# Designing a minibinder against acyl-coenzyme A thioesterase PaaI

Target, acyl-coenzyme A thioesterase PaaI: MSVGEKDKFAKHCGIELIEAGEGRAKAKMEIQPFHFNGVGIVQGGAIFTLADLTFAAASNSHDHVAVAINTNISFIKATKSGTLYAEAKEINPRGRVGSYSVTVTNDEEEVIAVFEGLAYRKF

Starting binder: GEEEEEEFDELLDDEDDRLVANQILRLARAVAEALGQDPEKAEEGARKVFIVFARAEKNGDSDNEVYRQAKQALSNRFSDPALVELVFDIFFQ

The two are predicted to dock like this:
């Protein structure tokens, strides 16, 4: 397991990888004041970093290396406190391009953001 | 051509494969538009690369062979090296 431990920016953000394997991953991030943007809500960039690390963990949870091609995020609900949770799911287990869905939720299981990632699988 | 579009369409029997293919084609068009290239040609190129990927999965081709086949497929179709590089780099940057 190397992805979450090697991502210095994610560590700075307080992101903790909970589990990864078989094309799935879960991570969390406790909201801190340094996450806030200029209007006092969590920066989209911090939410992106949580989702992106979770995607990277899921896509690299197999015996092959996967390198990101493209990511997209949609921010659904603003958030100011508590813990954010990300869960990544693999859409296609085979093929040279893997697609992953990451859902970011809060403590109430409300959707904060949805994220899609594409990765090239190296063999 | 028309035969490659049929081959590409046959690869889309599975819902997951269809989802991935659509994501790739949309990406190719968006990158082309941002770079002032023809989005229709970029989409066609992305389909060619996707076919290379599908064949490579069946054949067990190495990454080096996949890179070569993708570059060859794009260069055979398009004379503009900027377009070839654009589509190639979507996958192999």
């Amino acid at each position: 397991m190397s992805v979450g431990e090697k991502d210095k920016f994610a560590k700075h953000c307080g992101i903790e990888l909970i589990e990864a394997g078989e094309g799935r991953a879960k991570a969390k991030m406790e909201i801190q004041p340094f996450h806030f943007n200029g209007v006092g809500i969590v920066q989209g960039g911090a939410i992106f970093t949580l989702a992106d690390l979770t995607f990277a963990a899921a896509s690299n949870s197999h015996d092959h290396v996967a390198v990101a091609i493209n990511t997209n995020i949609s921010f659904i609900k603003a958030t100011k406190s508590g813990t954010l949770y990300a869960e990544a799911k693999e859409i296609n287990p085979r093929g040279r391009v893997g697609s992953y869905s990451v859902t970011v939720t809060n403590d109430e299981e409300e959707v904060i953001a949805v994220f899609e990632g594409l990765a090239y699988r190296k063999f | 051509g028309e035969e490659e579009e049929e081959e590409f369409d046959e690869l889309l029997d599975d819902e997951d494969d269809r989802l991935v293919a659509n994501q790739i084609l949309r990406l190719a068009r968006a990158v082309a538009e941002a770079l002032g290239q023809d989005p229709e040609k970029a989409e066609e190129g992305a389909r060619k690369v996707f076919i290379v990927f599908a064949r490579a999965e069946k054949n067990g081709d190495s990454d080096n062979e996949v890179y070569r086949q993708a570059k060859q497929a794009l260069s055979n179709r398009f004379s503009d090296p900027a377009l070839v590089e654009l589509v190639f780099d979507i996958f192999f940057q």

All structures and binding outcomes here were computed by a model, not measured.

## Trial 1: Val66Glu

The prediction for Val66Glu was that binding deteriorated sharply. Val66, in the binder's helix 4, had only grazed the target's Arg96 and Tyr120, yet with glutamate the binder could not be placed reliably. A charge may have been poorly accommodated where a small nonpolar side chain had sat. The starting design remained the running best.

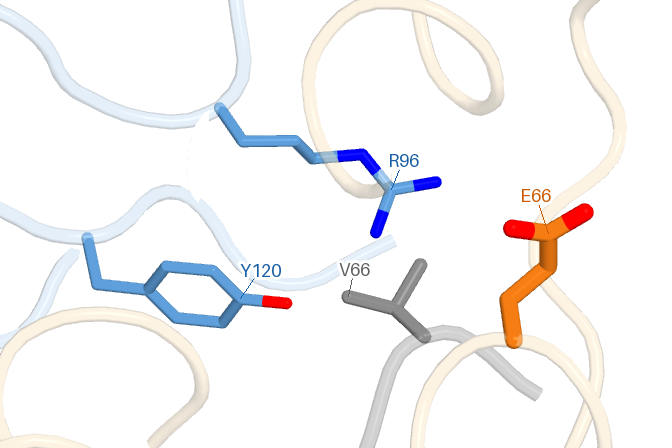
Val66Glu laid onto the earlier pose, with the old side chain gray, the new one orange and target residues Arg96 and Tyr120 blue. Here and below, any dashes link polar atoms that lie close in one sampled model; only those that persist from model to model count as bonds in the text.

## Trial 2: Leu19Gly

For Leu19Gly, the predicted outcome was a loss of affinity. Leu19, in binder helix 2, had rested against the target's Ile91, whereas glycine made no lasting contact. A new contact between binder Phe50 and target Val97 apparently could not compensate, and glycine may also have loosened the helix. Leucine stayed.

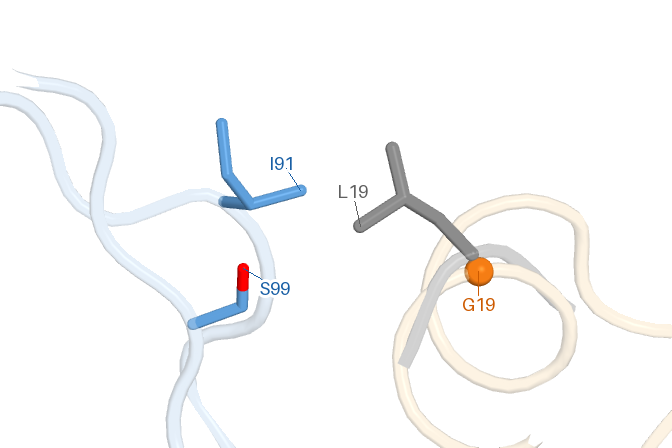
Leu19Gly with target residues Ile91 and Ser99.

## Trial 3: Ser62Leu

Ser62Leu was expected to weaken binding greatly. Ser62, in a binder loop, had merely brushed the target's Arg96, so lost contacts hardly explained why the variant had no dependable binding mode. A bulky, nonpolar side chain may have distorted the loop beside binder Asp61, which formed a backbone hydrogen bond with that arginine. The change was dropped.

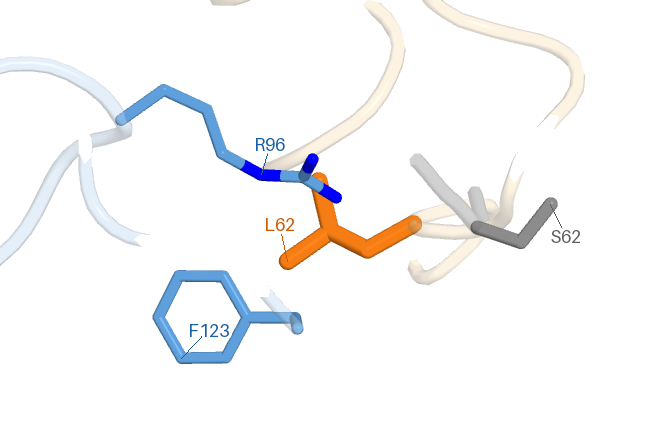
Ser62Leu laid onto the earlier pose, with target residues Arg96 and Phe123.

## Trial 4: Glu57Pro

By the model's reckoning, the Glu57Pro variant was a far weaker binder than the running best. Glu57, in binder helix 3, had only skimmed the target's Arg94 and Gly95. Proline cannot donate a backbone hydrogen bond, so a disrupted helix was a likely reason that the variant's placement became uncertain. Glutamate was retained.

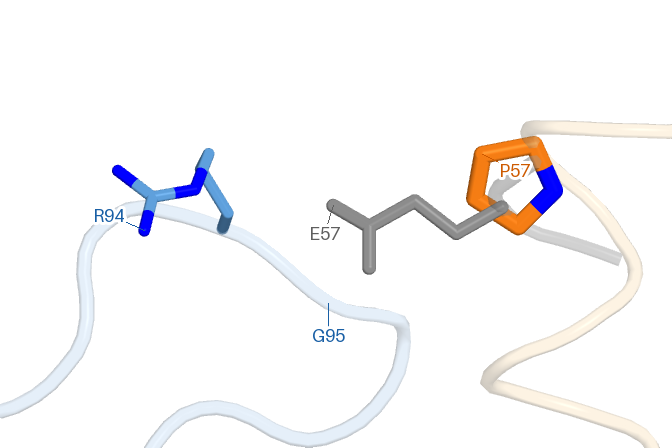
Glu57Pro with target residues Arg94 and Gly95.

## Trial 5: Asp16Tyr + Val20Leu + Ile24Asp + Tyr67Trp

The binder bearing Asp16Tyr + Val20Leu + Ile24Asp + Tyr67Trp was predicted to engage the target much less tightly than the running best. Along binder helix 2, Asp16 had touched the target's Ile91 and Asn92, Val20 its Asn92 and Val97, and Ile24 its Val97. Tyr67, in helix 4, had no consistent partner.

No convincing complex emerged, and the set was discarded. Putting aspartate against nonpolar Val97 was a plausible cause, but no change was isolated.

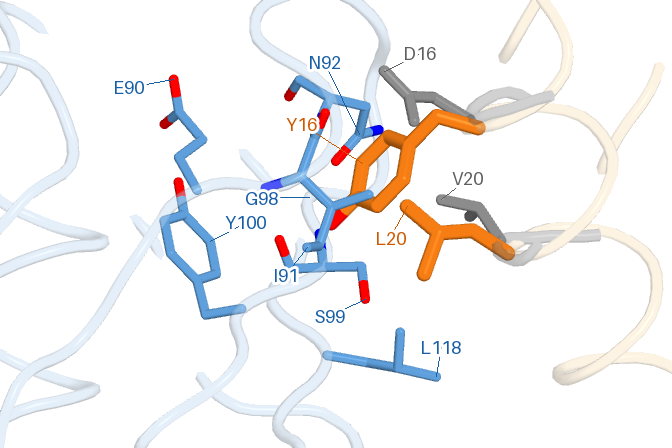
Val20Leu and Asp16Tyr laid onto the earlier pose, with target residues including Ile91, Asn92, Ser99 and Leu118.

## Trial 6: Phe53His + Glu57Gln + Asp63Ala + Phe92Leu

The takeaway for Phe53His + Glu57Gln + Asp63Ala + Phe92Leu was that modelled binding deteriorated severely. Asp63, in binder helix 4, had formed a salt bridge with the target's Arg96, hydrogen-bonded to its Tyr120 and Phe123 backbone, and lain against Lys122 and Phe123. Binder Phe53, in helix 3, had contacted target Arg96, Val97 and Tyr120, and binder Phe92, in helix 5, had met the same tyrosine. Glu57 was peripheral.

The variant could not be positioned with confidence and was rejected. Losing polar anchoring and nonpolar packing together probably contributed, in unknown shares.

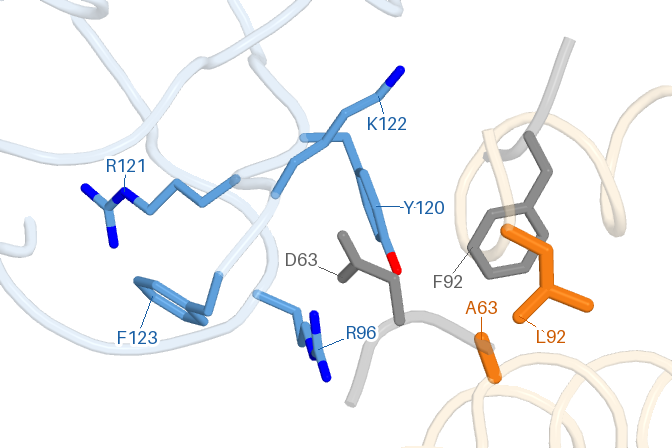
Asp63Ala and Phe92Leu with target residues Arg96 and Tyr120 through Phe123.

## Trial 7: Lys41Glu

For Lys41Glu, the predicted outcome was essentially no change in affinity. Neither side chain at this position in binder helix 3 made sustained contact with the target, which probably made the charge reversal tolerable. Elsewhere, binder Gln23 lost its hydrogen bond to target Glu116 at no evident cost. The change was not adopted.

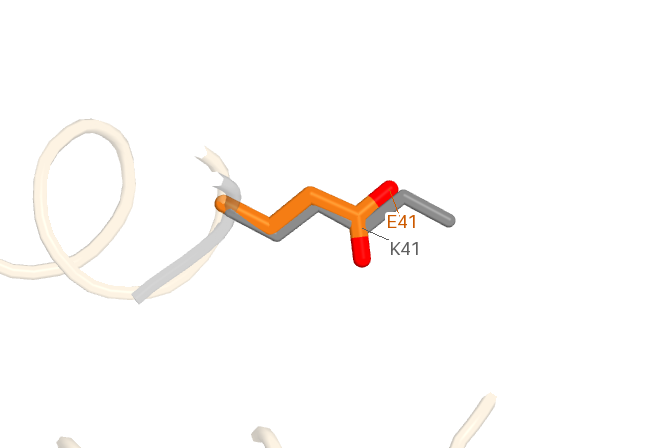
Lys41Glu, with no target residue close enough to be drawn.

## Trial 8: Phe53Tyr

The model suggested that Phe53Tyr weakened binding drastically. The binder's phenylalanine had nestled among the target's Arg96, Val97 and Tyr120, and adding just a hydroxyl left no trustworthy arrangement of the complex. The site may have lacked room for that group, or a partner to hydrogen-bond with it. Phenylalanine stayed.

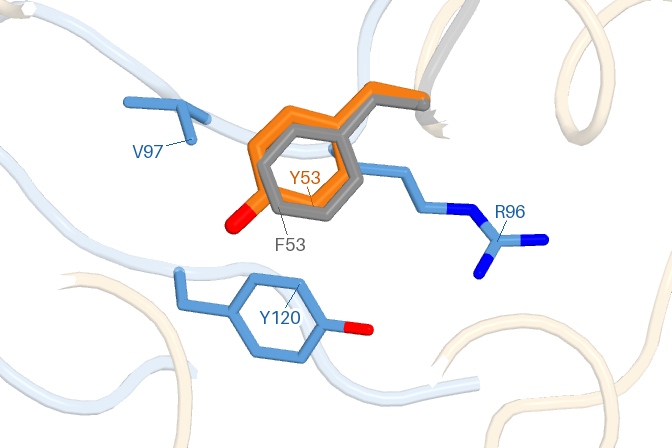
Phe53Tyr with target residues Arg96, Val97 and Tyr120.

## Trial 9: Gln93Met

As modelled, the Gln93Met variant was a weaker binder than the running best. Gln93, the binder's C-terminal residue, had lightly touched the target's Ala68 and Ile69, while methionine grazed only Ala68. Such faint contacts explained little, although a polar amide may have suited the chain end better. The change was set aside.

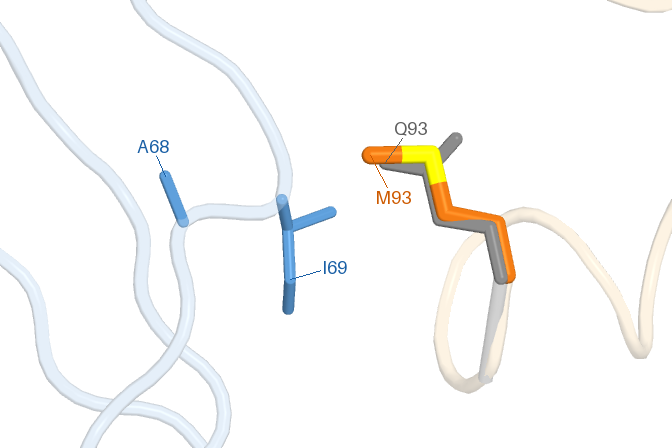
Gln93Met with target residues Ala68 and Ile69.

## Trial 10: Leu19Trp + Ala56Pro + Asp63Asn + Phe91Asp

With Leu19Trp + Ala56Pro + Asp63Asn + Phe91Asp, the binder was expected to hold the target far less tightly than the running best. Binder Leu19 had met target Ile91, Ala56 in helix 3 had brushed target Arg96, and Phe91 in helix 5 had leaned on target Val97. Asp63 had supplied its polar network.

The set added bulk, put proline in a helix, neutralized the aspartate and replaced a nonpolar ring with a charge. Any of these could explain why no credible complex was found, and none was kept.

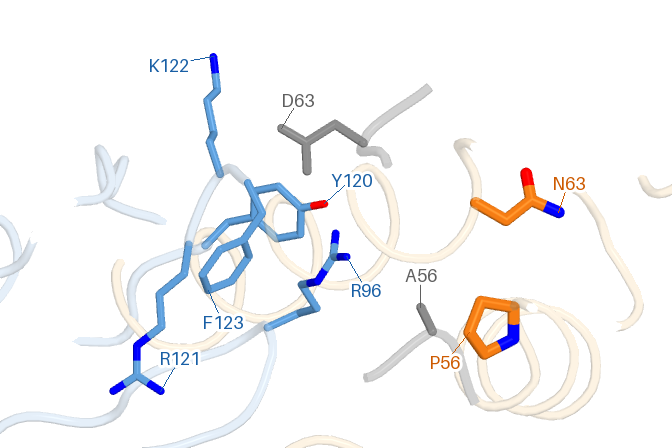
Asp63Asn and Ala56Pro laid onto the earlier pose, with target residues Arg96 and Tyr120 through Phe123.

## Trial 11: Leu19Ile

The prediction for Leu19Ile was that binding improved. Isoleucine preserved the contact between binder helix 2 and the target's Ile91, and its differently branched shape may have fitted that nonpolar surface better. Binder Phe50 also reached target Val97, but it had done so in the unfavorable glycine variant too. Leu19Ile was carried forward as the running best.

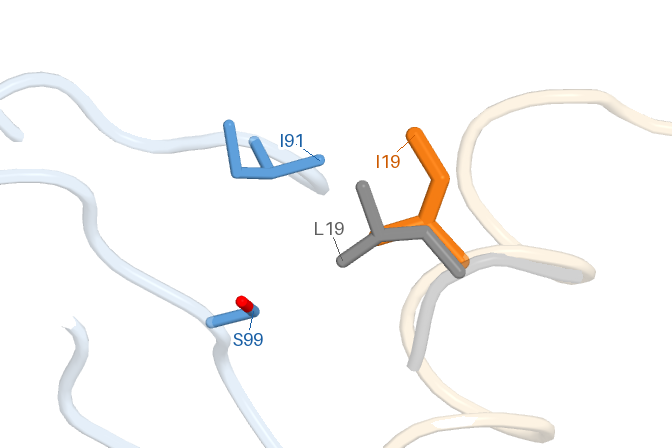
Leu19Ile with target residues Ile91 and Ser99.

## Trial 12: Ala30Gln

For Ala30Gln, the computed outcome was a gain of affinity. Neither residue at this position in binder helix 2 consistently touched the target, and binder Phe50 lost its contact with target Val97. The contacts therefore did not explain the result. Ala30Gln joined Leu19Ile in the running best.

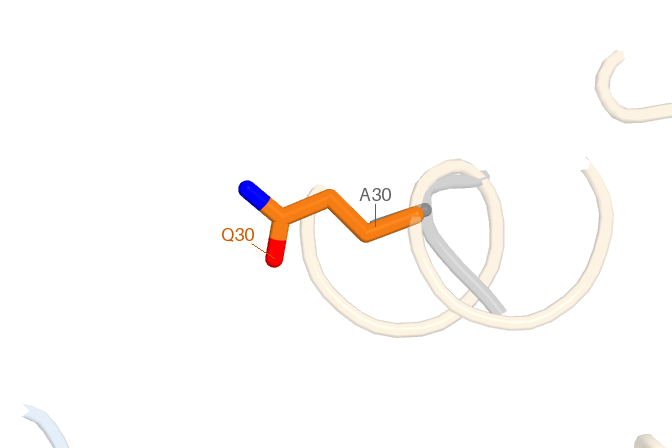
Ala30Gln, with no target residue near enough to be shown.

## Trial 13: Asp16Glu + Leu27Val + Phe53Leu + Glu57Asp

Asp16Glu + Leu27Val + Phe53Leu + Glu57Asp was expected to strengthen binding. In binder helix 2, Glu16 kept the contact with target Asn92 but released Ile91, while Val27 met target Asn70 as leucine had. In helix 3, Leu53 kept target Arg96 but gave up Val97 and Tyr120, and Asp57 stayed at the fringe, near target Gly95 and Arg96.

Elsewhere, binder Ile24 shifted from target Val97 to Ile69, and binder Ala56 gained a backbone hydrogen bond to Arg96. Binder Asp63 lost its salt bridge to that arginine but settled against target Tyr120. Each change preserved charge or nonpolar character, and the mostly smaller side chains may have allowed better seating. No single change could be credited, and all four entered the running best.

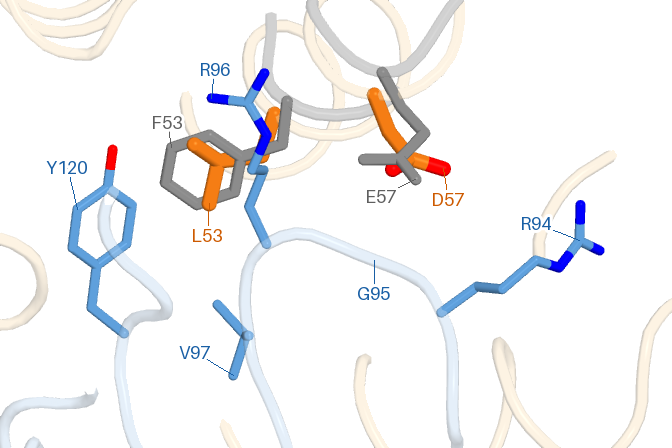
Phe53Leu and Glu57Asp with target residues Arg94 through Val97 and Tyr120.

## Trial 14: Phe92Pro

By the model's estimate, the Phe92Pro variant was a much weaker binder than the running best. Proline, in binder helix 5, touched the target's Val67 and Ile69 as well as the original partner, Tyr120. Binder Gln93 gained a backbone hydrogen bond to target Lys122, and Asp63 recovered its salt bridge.

However, Asp63 lost its hydrogen bond and packing with target Tyr120, and its backbone pairing with Phe123. Proline may have distorted the helix and displaced interactions worth more than those gained. It was rejected.

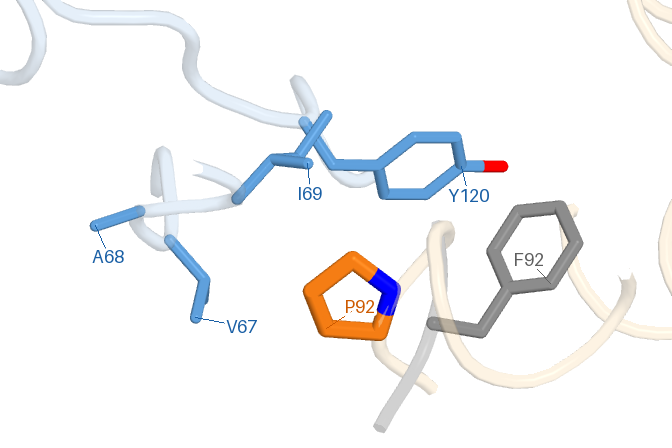
Phe92Pro with target residues Val67, Ala68, Ile69 and Tyr120.

## Trial 15: Asp63Trp

The binder carrying Asp63Trp was computed to engage the target far less tightly than the running best. Tryptophan still lay against the target's Tyr120 and Lys122, but this helix 4 position lost its hydrogen bonds to Tyr120 and the Phe123 backbone, along with its packing against Phe123. Bulk apparently could not replace a small, well-placed polar group. Aspartate stayed.

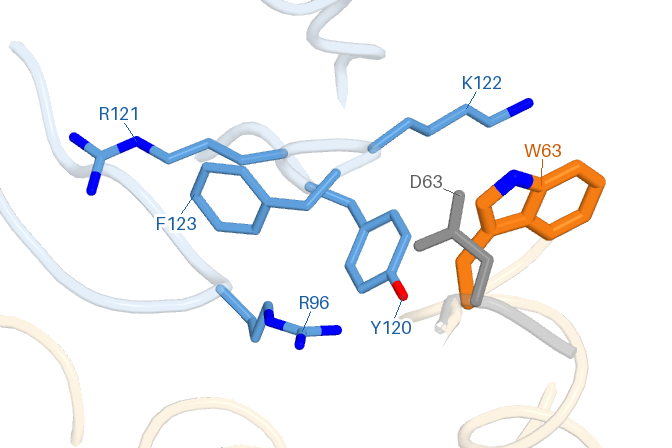
Asp63Trp with target residues Arg96 and Tyr120 through Phe123.

## Trial 16: Glu16Arg + Ile19Lys + Gln23Glu + Gln93Leu

The takeaway for Glu16Arg + Ile19Lys + Gln23Glu + Gln93Leu was that predicted binding fell steeply. In binder helix 2, Arg16 touched both target Ile91 and Asn92, but Lys19 scarcely reached Ile91. Glu23 kept glutamine's hydrogen bond to target Ser99 and contact with Leu118, while bringing a negative charge close to target Glu116.

Leu93 lost the hydrogen bond that binder Gln93 by then made to the target's Ala68 backbone, and binder Asp63 lost its backbone pairing with target Phe123. Repulsion, poorer packing and missing hydrogen bonds could all have contributed. The set was dropped.

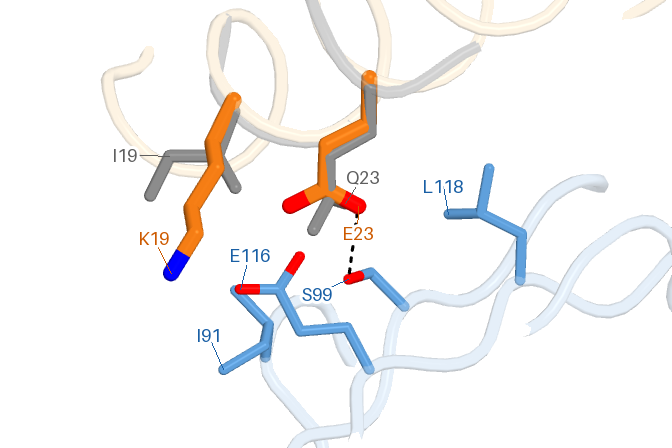
Gln23Glu and Ile19Lys with target residues Ile91, Ser99, Glu116 and Leu118.

## Trial 17: Val20Phe

For Val20Phe, the predicted outcome was a large loss of affinity. Binder Val20 had fitted against the target's Asn92 and Val97, whereas phenylalanine lay on Ser99, Glu116 and Leu118. Binder Glu16 and Ile19 lost their packing, and Gln23 its hydrogen bond to target Ser99.

The ring probably pushed helix 2 out of place, outweighing new contacts from binder Ile24 to target Asn70 and from binder Leu53 to target Val97 and Tyr120. Valine was retained.

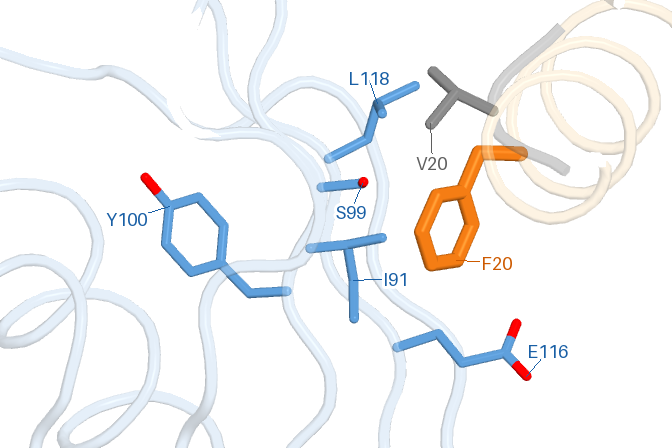
Val20Phe, with the old binder laid onto the new pose and target residues Ile91, Ser99, Tyr100, Glu116 and Leu118.

## Trial 18: Tyr67Phe

By the model's reckoning, the Tyr67Phe variant was about as good a binder as the running best. Tyr67, in binder helix 4, had come to rest against the target's Tyr120, and phenylalanine did likewise. The hydroxyl therefore seemed to contribute little. The running best kept tyrosine.

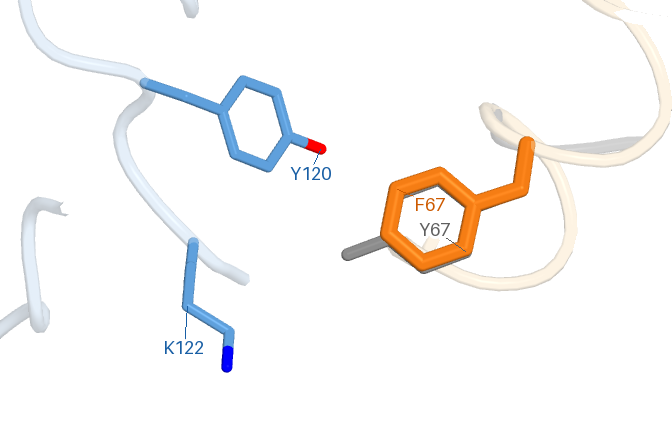
Tyr67Phe with target residues Tyr120 and Lys122.

## The final design and what the target favored

The overall best design emerged from trial 13 and carried Asp16Glu + Leu19Ile + Leu27Val + Ala30Gln + Phe53Leu + Glu57Asp. It was predicted to bind far better than the starting design, with a confidently modelled interface.

Final binder: GEEEEEEFDELLDDEEDRIVANQILRVARQVAEALGQDPEKAEEGARKVFIVLARADKNGDSDNEVYRQAKQALSNRFSDPALVELVFDIFFQ

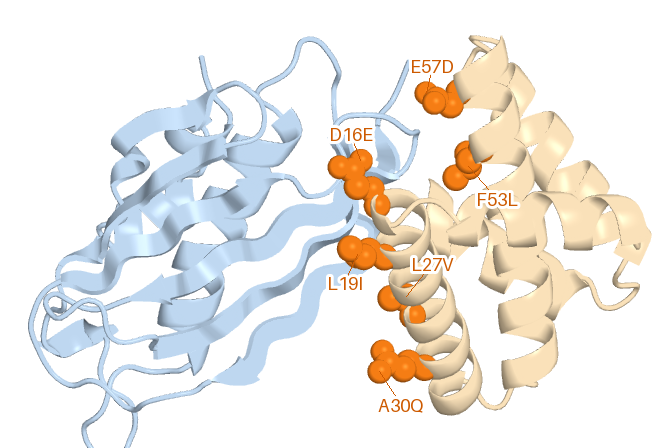
The whole final complex, with the target pale blue, the binder pale orange and side chains that differ from the start as orange spheres.

Along binder helix 2, the predictions favored aliphatic side chains of modest size: isoleucine at 19 against target Ile91, valine at 20 against Asn92 and Val97, isoleucine at 24 against Ile69 and Leu118, and valine at 27 against Asn70. Polar binder residues completed this face, with Glu16 on target Asn92, neutral Gln23 hydrogen-bonded to Ser99, and Arg26 in a salt bridge with Glu116. Of these positions, only 19 and 20 were tested singly.

Around the target's Tyr120 and Phe123, the predictions favored aspartate at binder position 63, whose hydrogen bonds appeared to matter more than its salt bridge. Binder aromatic rings at 67 and 92 met Tyr120, and another at 91 met Val97. Target Arg96 was held by nonpolar Leu53 and by backbone hydrogen bonds with binder Ala56 and Asp61, while polar Gln93 bonded to the target's Ala68 backbone.

The predictions disfavored bulky replacements at binder positions 20, 62 and 63, glycine at 19, tyrosine at 53, glutamate at 66, methionine at 93 and proline at 57 or 92. On the less certain evidence of combined changes, they also favored keeping charges off nonpolar positions 19, 24 and 91, and keeping negative charge away from the target's Glu116.